Substitutions in a nanobody designed against an Mrr-like N-terminal domain

The target is the restriction system protein Mrr-like N-terminal domain-containing protein from Actinomycetes bacterium, possibly represented here by only one domain.

Target sequence: MTEKWPTSAELTEAFLRVLSRSGGSATVTELDLGVIEEIKLSTTLLAVKRSGNRGEIQYRLAWVRTKAKQNGLVTREADRNWKITDKGQAQVK

Starting nanobody, numbered sequentially along the chain: QVQLQESGGGLVQAGGSLRLSCAASGNNITFYYGGWYRQAPGKERELVASILRNRPPNYADSVKGRFTISRDNAKNTVYLQMNSLKPEDTAVYYCAAIFYYSSRPADPDSSFYLYWGQGTQVTVSS

Here is the predicted structure of the unmutated complex.
């Protein structure tokens, strides 16, 4: 039986909550693991492979970050950390 | 590069026990997730047991009370103790694991890697 993936909207909401609770700045590792824990992603979905050693959840979360940046909710800093903007903070639920 | 090696499979009589090991090779890696999966011929791969860093172990209903998953972080190894084995437990058992690196990866979008082992056969005869 195939479990349903969280929607992009659900992942984005979790991403912003996790980033905000991390003081508004975090590494990709902190964010991906934090979102996995926030949404309580099942271990079945966690083990789904996308390609090589990349998990499907990592692929989806990378797109969440890219879209959030395009929408002005976050920026990627010179140290590779992701930082929430004022616009992003206003959308935290 | 991390590689997973399963061991401990084999042929055992019903009621017997086996202990599977899944050892990760690699430097400067931190454990996050370890899971054992199994696949019998003609069936889909199913989760048997899993252990996350910050949560209690999880088990399939069919193995609760008989199987125990554990880990040794110093050895980067995940174990599956299988007791009271039944013919229905016959399958290829696969280890899956997630580790992340303590150092900054070259790919700025890389967070962790998901690894699968090659599988080890467990055969339980009646």
């Amino acid at each position: 039986m195939t479990e349903k993936w969280p929607t992009s909207a659900e992942l984005t909401e979790a991403f912003l909550r996790v980033l905000s609770r991390s003081g508004g700045s975090a590494t990709v590792t902190e964010l991906d693991l934090g979102v996995i824990e926030e949404i309580k992603l099942s271990t079945t979905l966690l083990a789904v492979k996308r390609s090589g050693n990349r998990g499907e959840i990592q692929y989806r979360l990378a797109w969440v970050r890219t879209k959030a940046k395009q929408n002005g909710l976050v920026t990627r800093e010179a140290d590779r950390n992701w930082k929430i903007t004022d616009k992003g903070q206003a959308q935290v639920k | 590069q991390v590689q997973l090696q399963e061991s401990g499979g084999g042929l055992v009589q019903a009621g017997g026990s086996l202990r599977l090991s899944c050892a990760a090779s690699g430097n400067n890696i931190t454990f996050y997730y370890g899971g054992w999966y199994r696949q019998a011929p003609g069936k889909e791969r199913e989760l048997v047991a899993s252990i996350l860093r910050n949560r209690p172990p999880n088990y399939a209903d069919s193995v609760k009370g008989r199987f125990t998953i554990s880990r040794d972080n110093a050895k980067n190894t995940v174990y599956l103790q299988m007791n009271s084995l039944k013919p229905e437990d016959t399958a290829v058992y696969y280890c899956a694991a997630i580790f992340y690196y303590s150092s900054r990866p070259a790919d700025p979008d890389s967070s962790f890697y998901l690894y699968w082992g090659q599988g080890t056969q467990v055969t339980v005869s009646s």

Every structure and binding effect described here is a computational prediction rather than a measurement.

(1) As a result of P56S, predicted affinity holds at about the starting level. Neither proline nor serine at this CDR2 position makes lasting contact with the target, which probably explains the indifference. The starting design remains the running best.

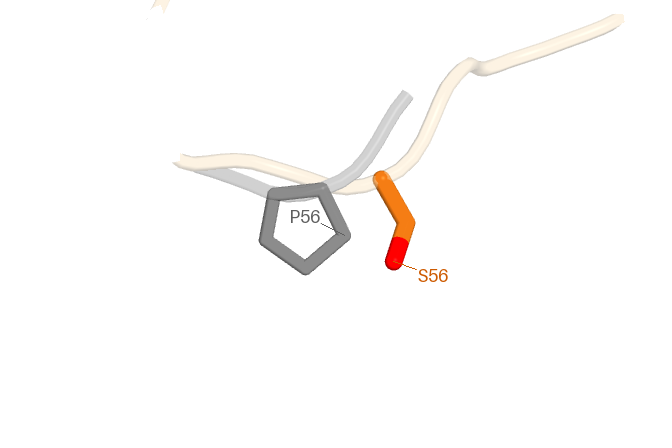
P56S, with no target residue near enough to draw; close-ups show old side chains in gray, new ones in orange and target residues in blue. In every panel, a dashed line is a polar contact in that particular model; only those that persist from model to model count as bonds in the text.

(2) When D109E/S110I/F112T is introduced into the running best, predicted binding is greatly weakened. In the parent CDR3, D109 forms a salt bridge with target R76 and S110 grazes target V28 and T29. F112 lies against target L33, I36 and Q58, with a backbone hydrogen bond to Q58. The mutant cannot be placed reliably on the target. Threonine probably covers this helical surface poorly, but no substitution is tested alone.

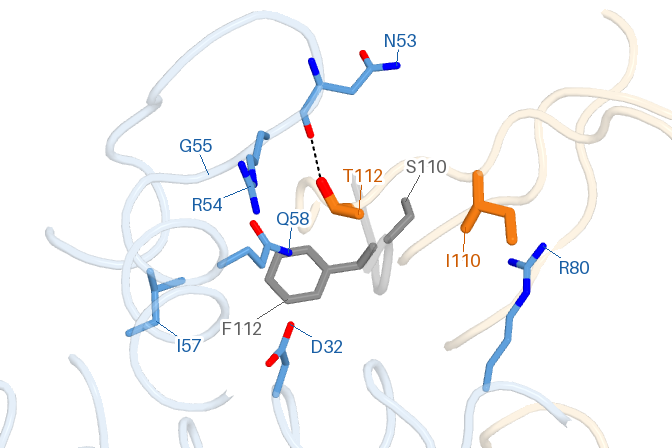
F112T and S110I, with target residues including D32, Q58 and R80.

(3) Of the running best and the Y32F/F112L mutant, the better predicted binder is the mutant. In CDR1, F32 gives up the tyrosine's hydrogen bond to target E37 but still covers target L33 and I36, and now also lies against E37 and L46. L112 exchanges target I36 for D32 while keeping L33 and the backbone bond to Q58. Binder S111 loses its backbone bond to target T29. Better nonpolar packing may outweigh the lost bonds, although the credit cannot be divided. Both substitutions are carried forward.

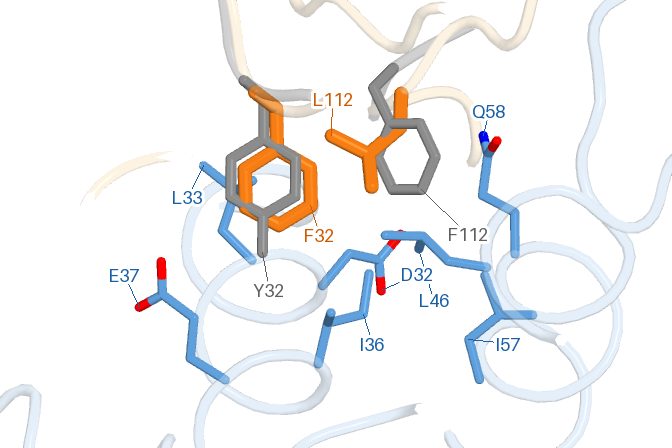
F112L and Y32F, with target residues including D32, L33, I36, E37, L46 and Q58.

(4) With S110G/L114P/Y115R, computed affinity falls steeply. Before the change, S110 is peripheral and Y115 rests on target N53. L114 contacts target A47 and K49 and forms a main-chain hydrogen bond with N53. No dependable binding mode emerges for the mutant. Proline lacks an amide hydrogen and could disrupt this pairing with the target loop, though the other substitutions may contribute.

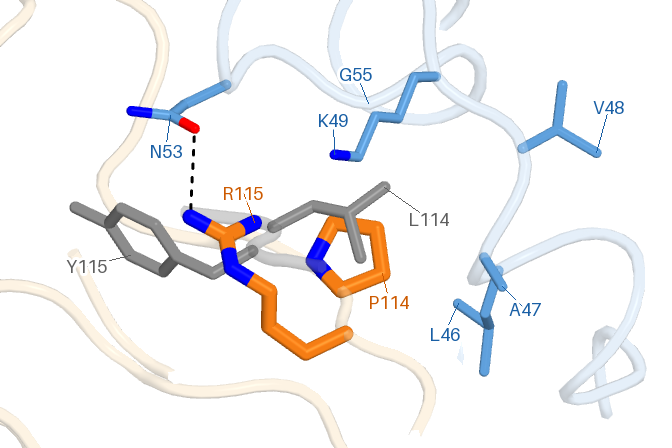
L114P and Y115R, with target residues including A47, K49 and N53.

(5) Introducing L52I/D109L sharply weakens modelled binding. L52, in CDR2, only brushes target L46, whereas D109 pairs with R76 on a target strand. The mutant's placement is uncertain. Leucine cannot balance the arginine's charge, a plausible cause, but L52I is not excluded.

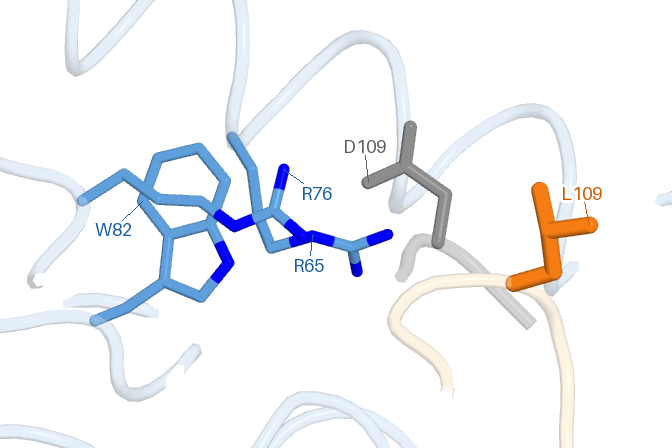
D109L, with target R65, R76 and W82.

(6) Between the running best and L52A/R55K/L112Y, the prediction favors the running best by a wide margin. Binder L52 and R55 make only glancing contact with target L46 and K40, respectively, while L112 sits against target D32, L33 and Q58. The new contacts cannot be modelled with confidence. Bulk alone is an unconvincing explanation, since position 112 earlier accommodated phenylalanine.

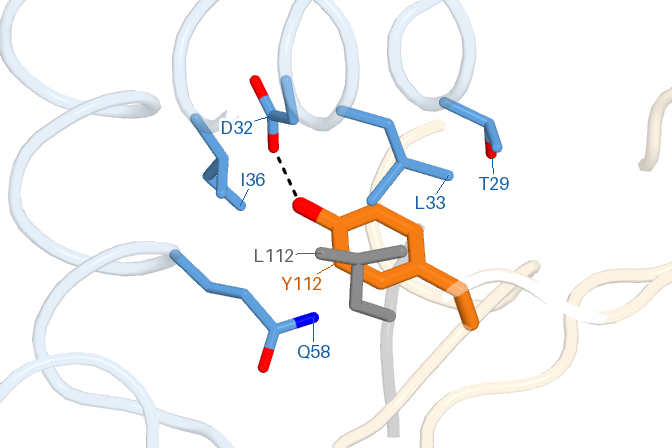
L112Y, with target T29, D32, L33, I36 and Q58.

(7) As a result of R55E/R104K/Y115T, predicted affinity decreases. Binder E55 gains a salt bridge with target K40. However, K104 loses the arginine's hydrogen bond to the backbone of target D79, and T115 loses the tyrosine's contact with target N53. The bridge from binder D109 to target R76 also disappears. The new charge pair apparently does not compensate for these CDR3 losses.

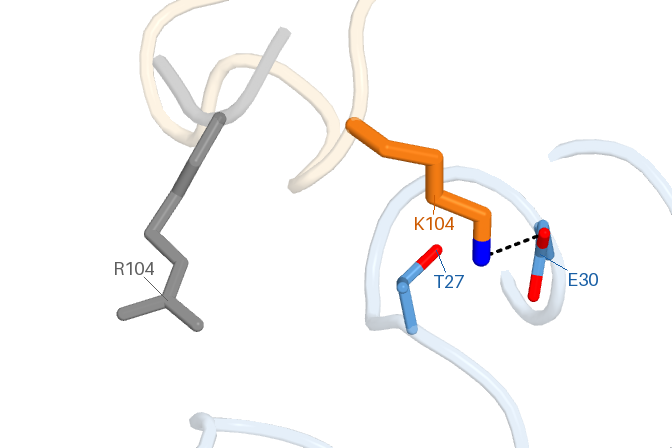
R104K, with target T27 and E30 and the old binder laid onto the new pose.

(8) When Y33F/L112S is introduced, predicted binding is much weaker. In the parent, Y33 of CDR1 rests on target T43 and L46, and L112 on target D32, L33 and Q58. The mutant has no well-defined position on the target. A small, polar serine may leave target L33 poorly covered, but this mutant cannot separate the two substitutions.

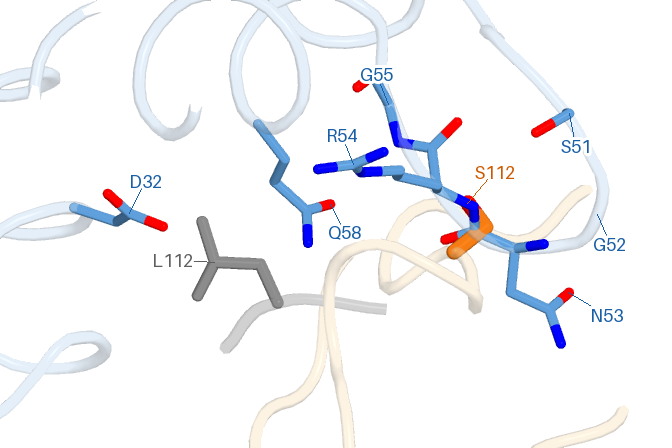
L112S laid onto the earlier design's pose, with target residues including D32, N53 and Q58.

(9) Of the running best and the D107Y mutant, the running best is expected to bind far better. D107, in CDR3, scarcely reaches target R80, yet its replacement leaves no trustworthy model of the complex. So slight a contact does not explain the loss. The aspartate may support the loop's shape or offset nearby positive charge.

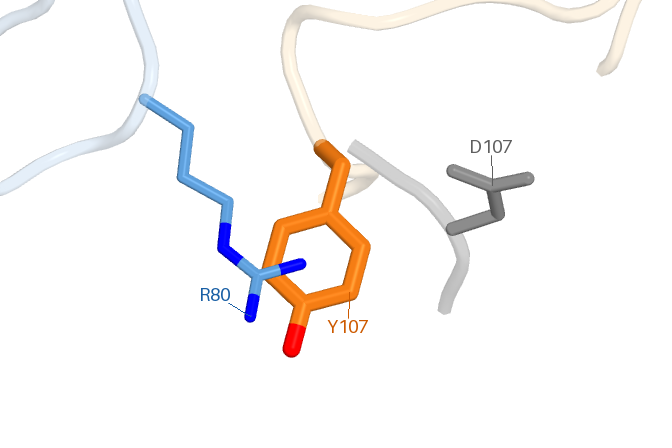
D107Y laid onto the earlier design's pose, with target R80.

(10) With Y33F alone, computed affinity increases. F33 contacts target T43 and L46 just as the tyrosine did, so the contacts do not account for the gain. Removing a hydroxyl may make the ring easier to bury against this largely nonpolar patch. The result also points to L112S as the damaging substitution in mutant 8. Y33F joins the running best.

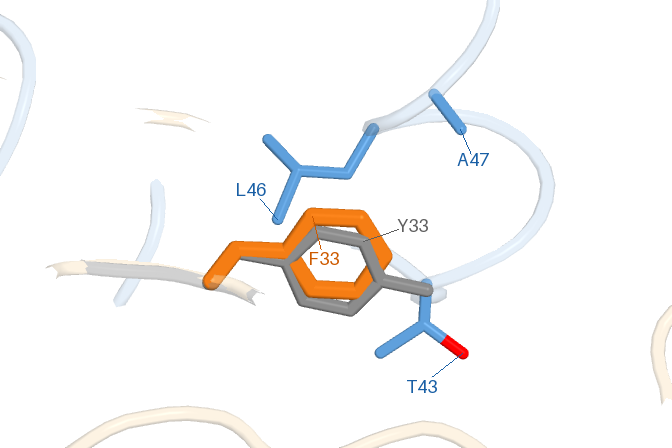
Y33F, with target T43, L46 and A47.

(11) Introducing T30R/D107Y/P108S weakens modelled binding. Position 30 of CDR1 stays clear of the target, and position 107 remains marginal to target R80. P108 packed against target R80 and made a backbone hydrogen bond to R76, whereas S108 only skims target V28 and R76. Binder F32 also leaves target L46, and binder R104 moves away from target D79 and R80. A looser hold on the target's strands may be responsible.

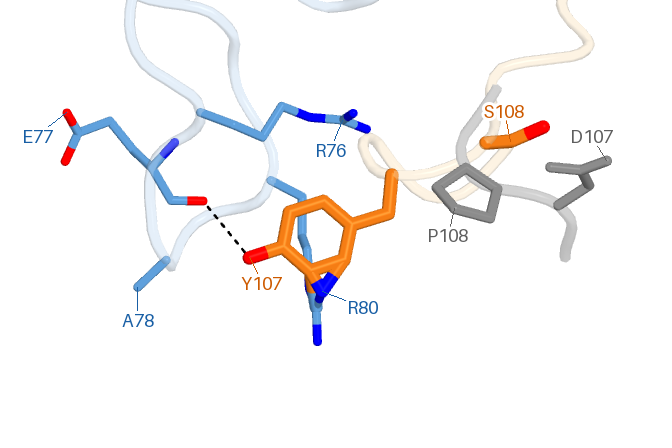
P108S and D107Y, with target R76, E77, A78 and R80.

(12) Between the running best and S102V, the better predicted binder is the running best. Neither residue at this CDR3 position steadily contacts the target. Binder F32 and R104 lose the same contacts as in mutant 11. An indirect effect on loop shape is possible, since valine restricts the backbone more than serine does.

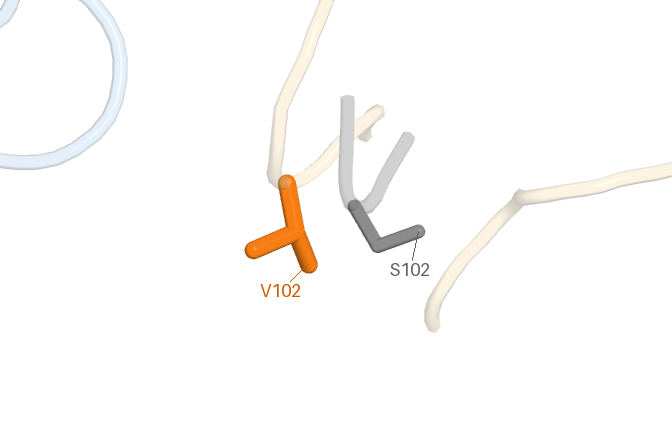
S102V, with no target residue near enough to draw.

(13) As a result of D107Y, now on the background containing F33, predicted affinity drops markedly. The tyrosine, like the aspartate, hardly meets target R80. Binder R104 loses its bond to target D79 and its packing on R80, despite relief from the like-charge approach. This again suggests an indirect role for D107. The milder loss in mutant 11, which also contains D107Y, suggests that the effects are not additive.

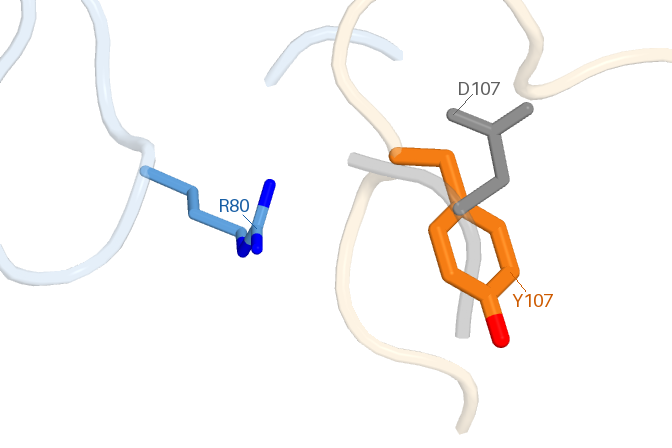
D107Y, with target R80.

(14) When L112P is introduced, predicted binding is severely weakened. Proline keeps target D32 and L33 and reaches T29, but loses both the packing and the backbone bond with target Q58. Binder D109 gains a salt bridge to target R80, and S110 a backbone bond to target T29. Meanwhile, binder F32, Y100 and R104 lose target L46, T29 and D79, respectively. In this background the loop appears to settle differently, at the expense of its attachment to Q58.

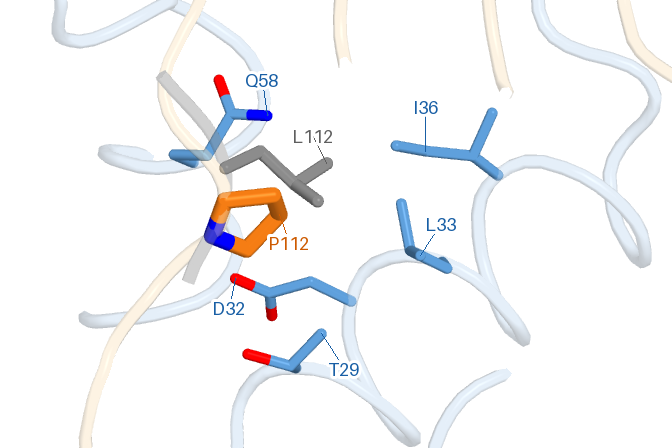
L112P, with target T29, D32, L33, I36 and Q58.

(15) Of the running best and the P108S mutant, the prediction favors the running best. Serine loses the proline's packing on target R80 and its backbone bond to target R76, which it now only grazes. Binder P105 and R104 lose hydrogen bonds to target R80 and D79, respectively, although L114 gains contact with target G55. In agreement with mutant 11, the rigid proline probably holds this part of CDR3 against the strands.

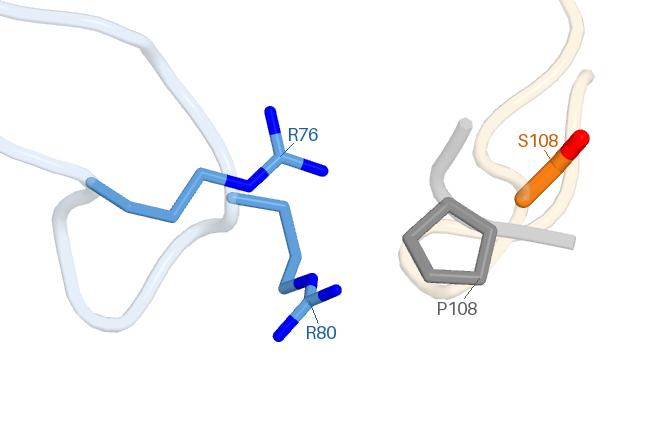
P108S, with target R76 and R80.

(16) With N58E/Y101P/L112P, computed affinity increases. Position 58 of the binder's CDR2 remains marginal to target T43, and position 101 of CDR3 still has no lasting target contact. P112 packs on target T29, D32 and L33 and, unlike in mutant 14, keeps the backbone bond to target Q58. Binder L114 gains target G55, and framework W116 gains target K49. The F32 and R104 contacts lost in mutants 11 and 12 are lost here too, so they are unlikely to explain those results alone. P101 may shape CDR3 to accommodate P112, but its effect is not separated from that of N58E. All three substitutions are retained.

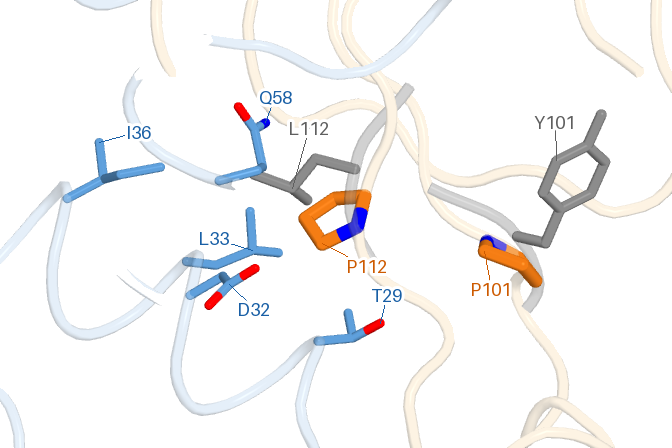
L112P and Y101P, with target T29, D32, L33, I36 and Q58.

The best design overall is mutant 16, which differs from the start by Y32F/Y33F/N58E/Y101P/F112P. It is predicted to bind far better than the start, with a confidently modelled interface.

Final sequence: QVQLQESGGGLVQAGGSLRLSCAASGNNITFFFGGWYRQAPGKERELVASILRNRPPEYADSVKGRFTISRDNAKNTVYLQMNSLKPEDTAVYYCAAIFYPSSRPADPDSSPYLYWGQGTQVTVSS

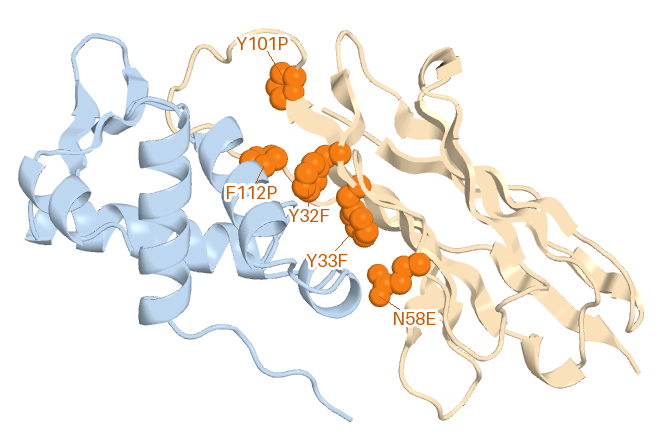
The final complex, with the target in pale blue, the binder in pale orange and side chains that differ from the start as orange spheres.

Against this target, the predictions favor nonpolar cover for the helical surface formed by L33, I36, T43 and L46. Binder F32 and F33 supply it, supported by L52, I98 and Y100, although only Y33F shows a benefit in isolation. Position 112 suits a nonpolar residue against target L33 with a backbone bond to target Q58. Leucine serves, and proline is favored only together with N58E/Y101P.

Around this patch, the favored design pairs binder D109 with target R76 and binder R53 with target E37, and sets P108 against target R80. Binder L114 bonds to the backbone of target N53, with Y113 and Y115 packed alongside, while framework Y37 and W116 bond to the target backbone at T43 and A47.

The predictions argue against D107Y, P108S and S102V, and against serine or an unaccompanied proline at 112. Replacing D109, L114 or Y115 is also disfavored, though only on evidence from combined substitutions. CDR3 residues with little or no target contact should not be assumed free to change.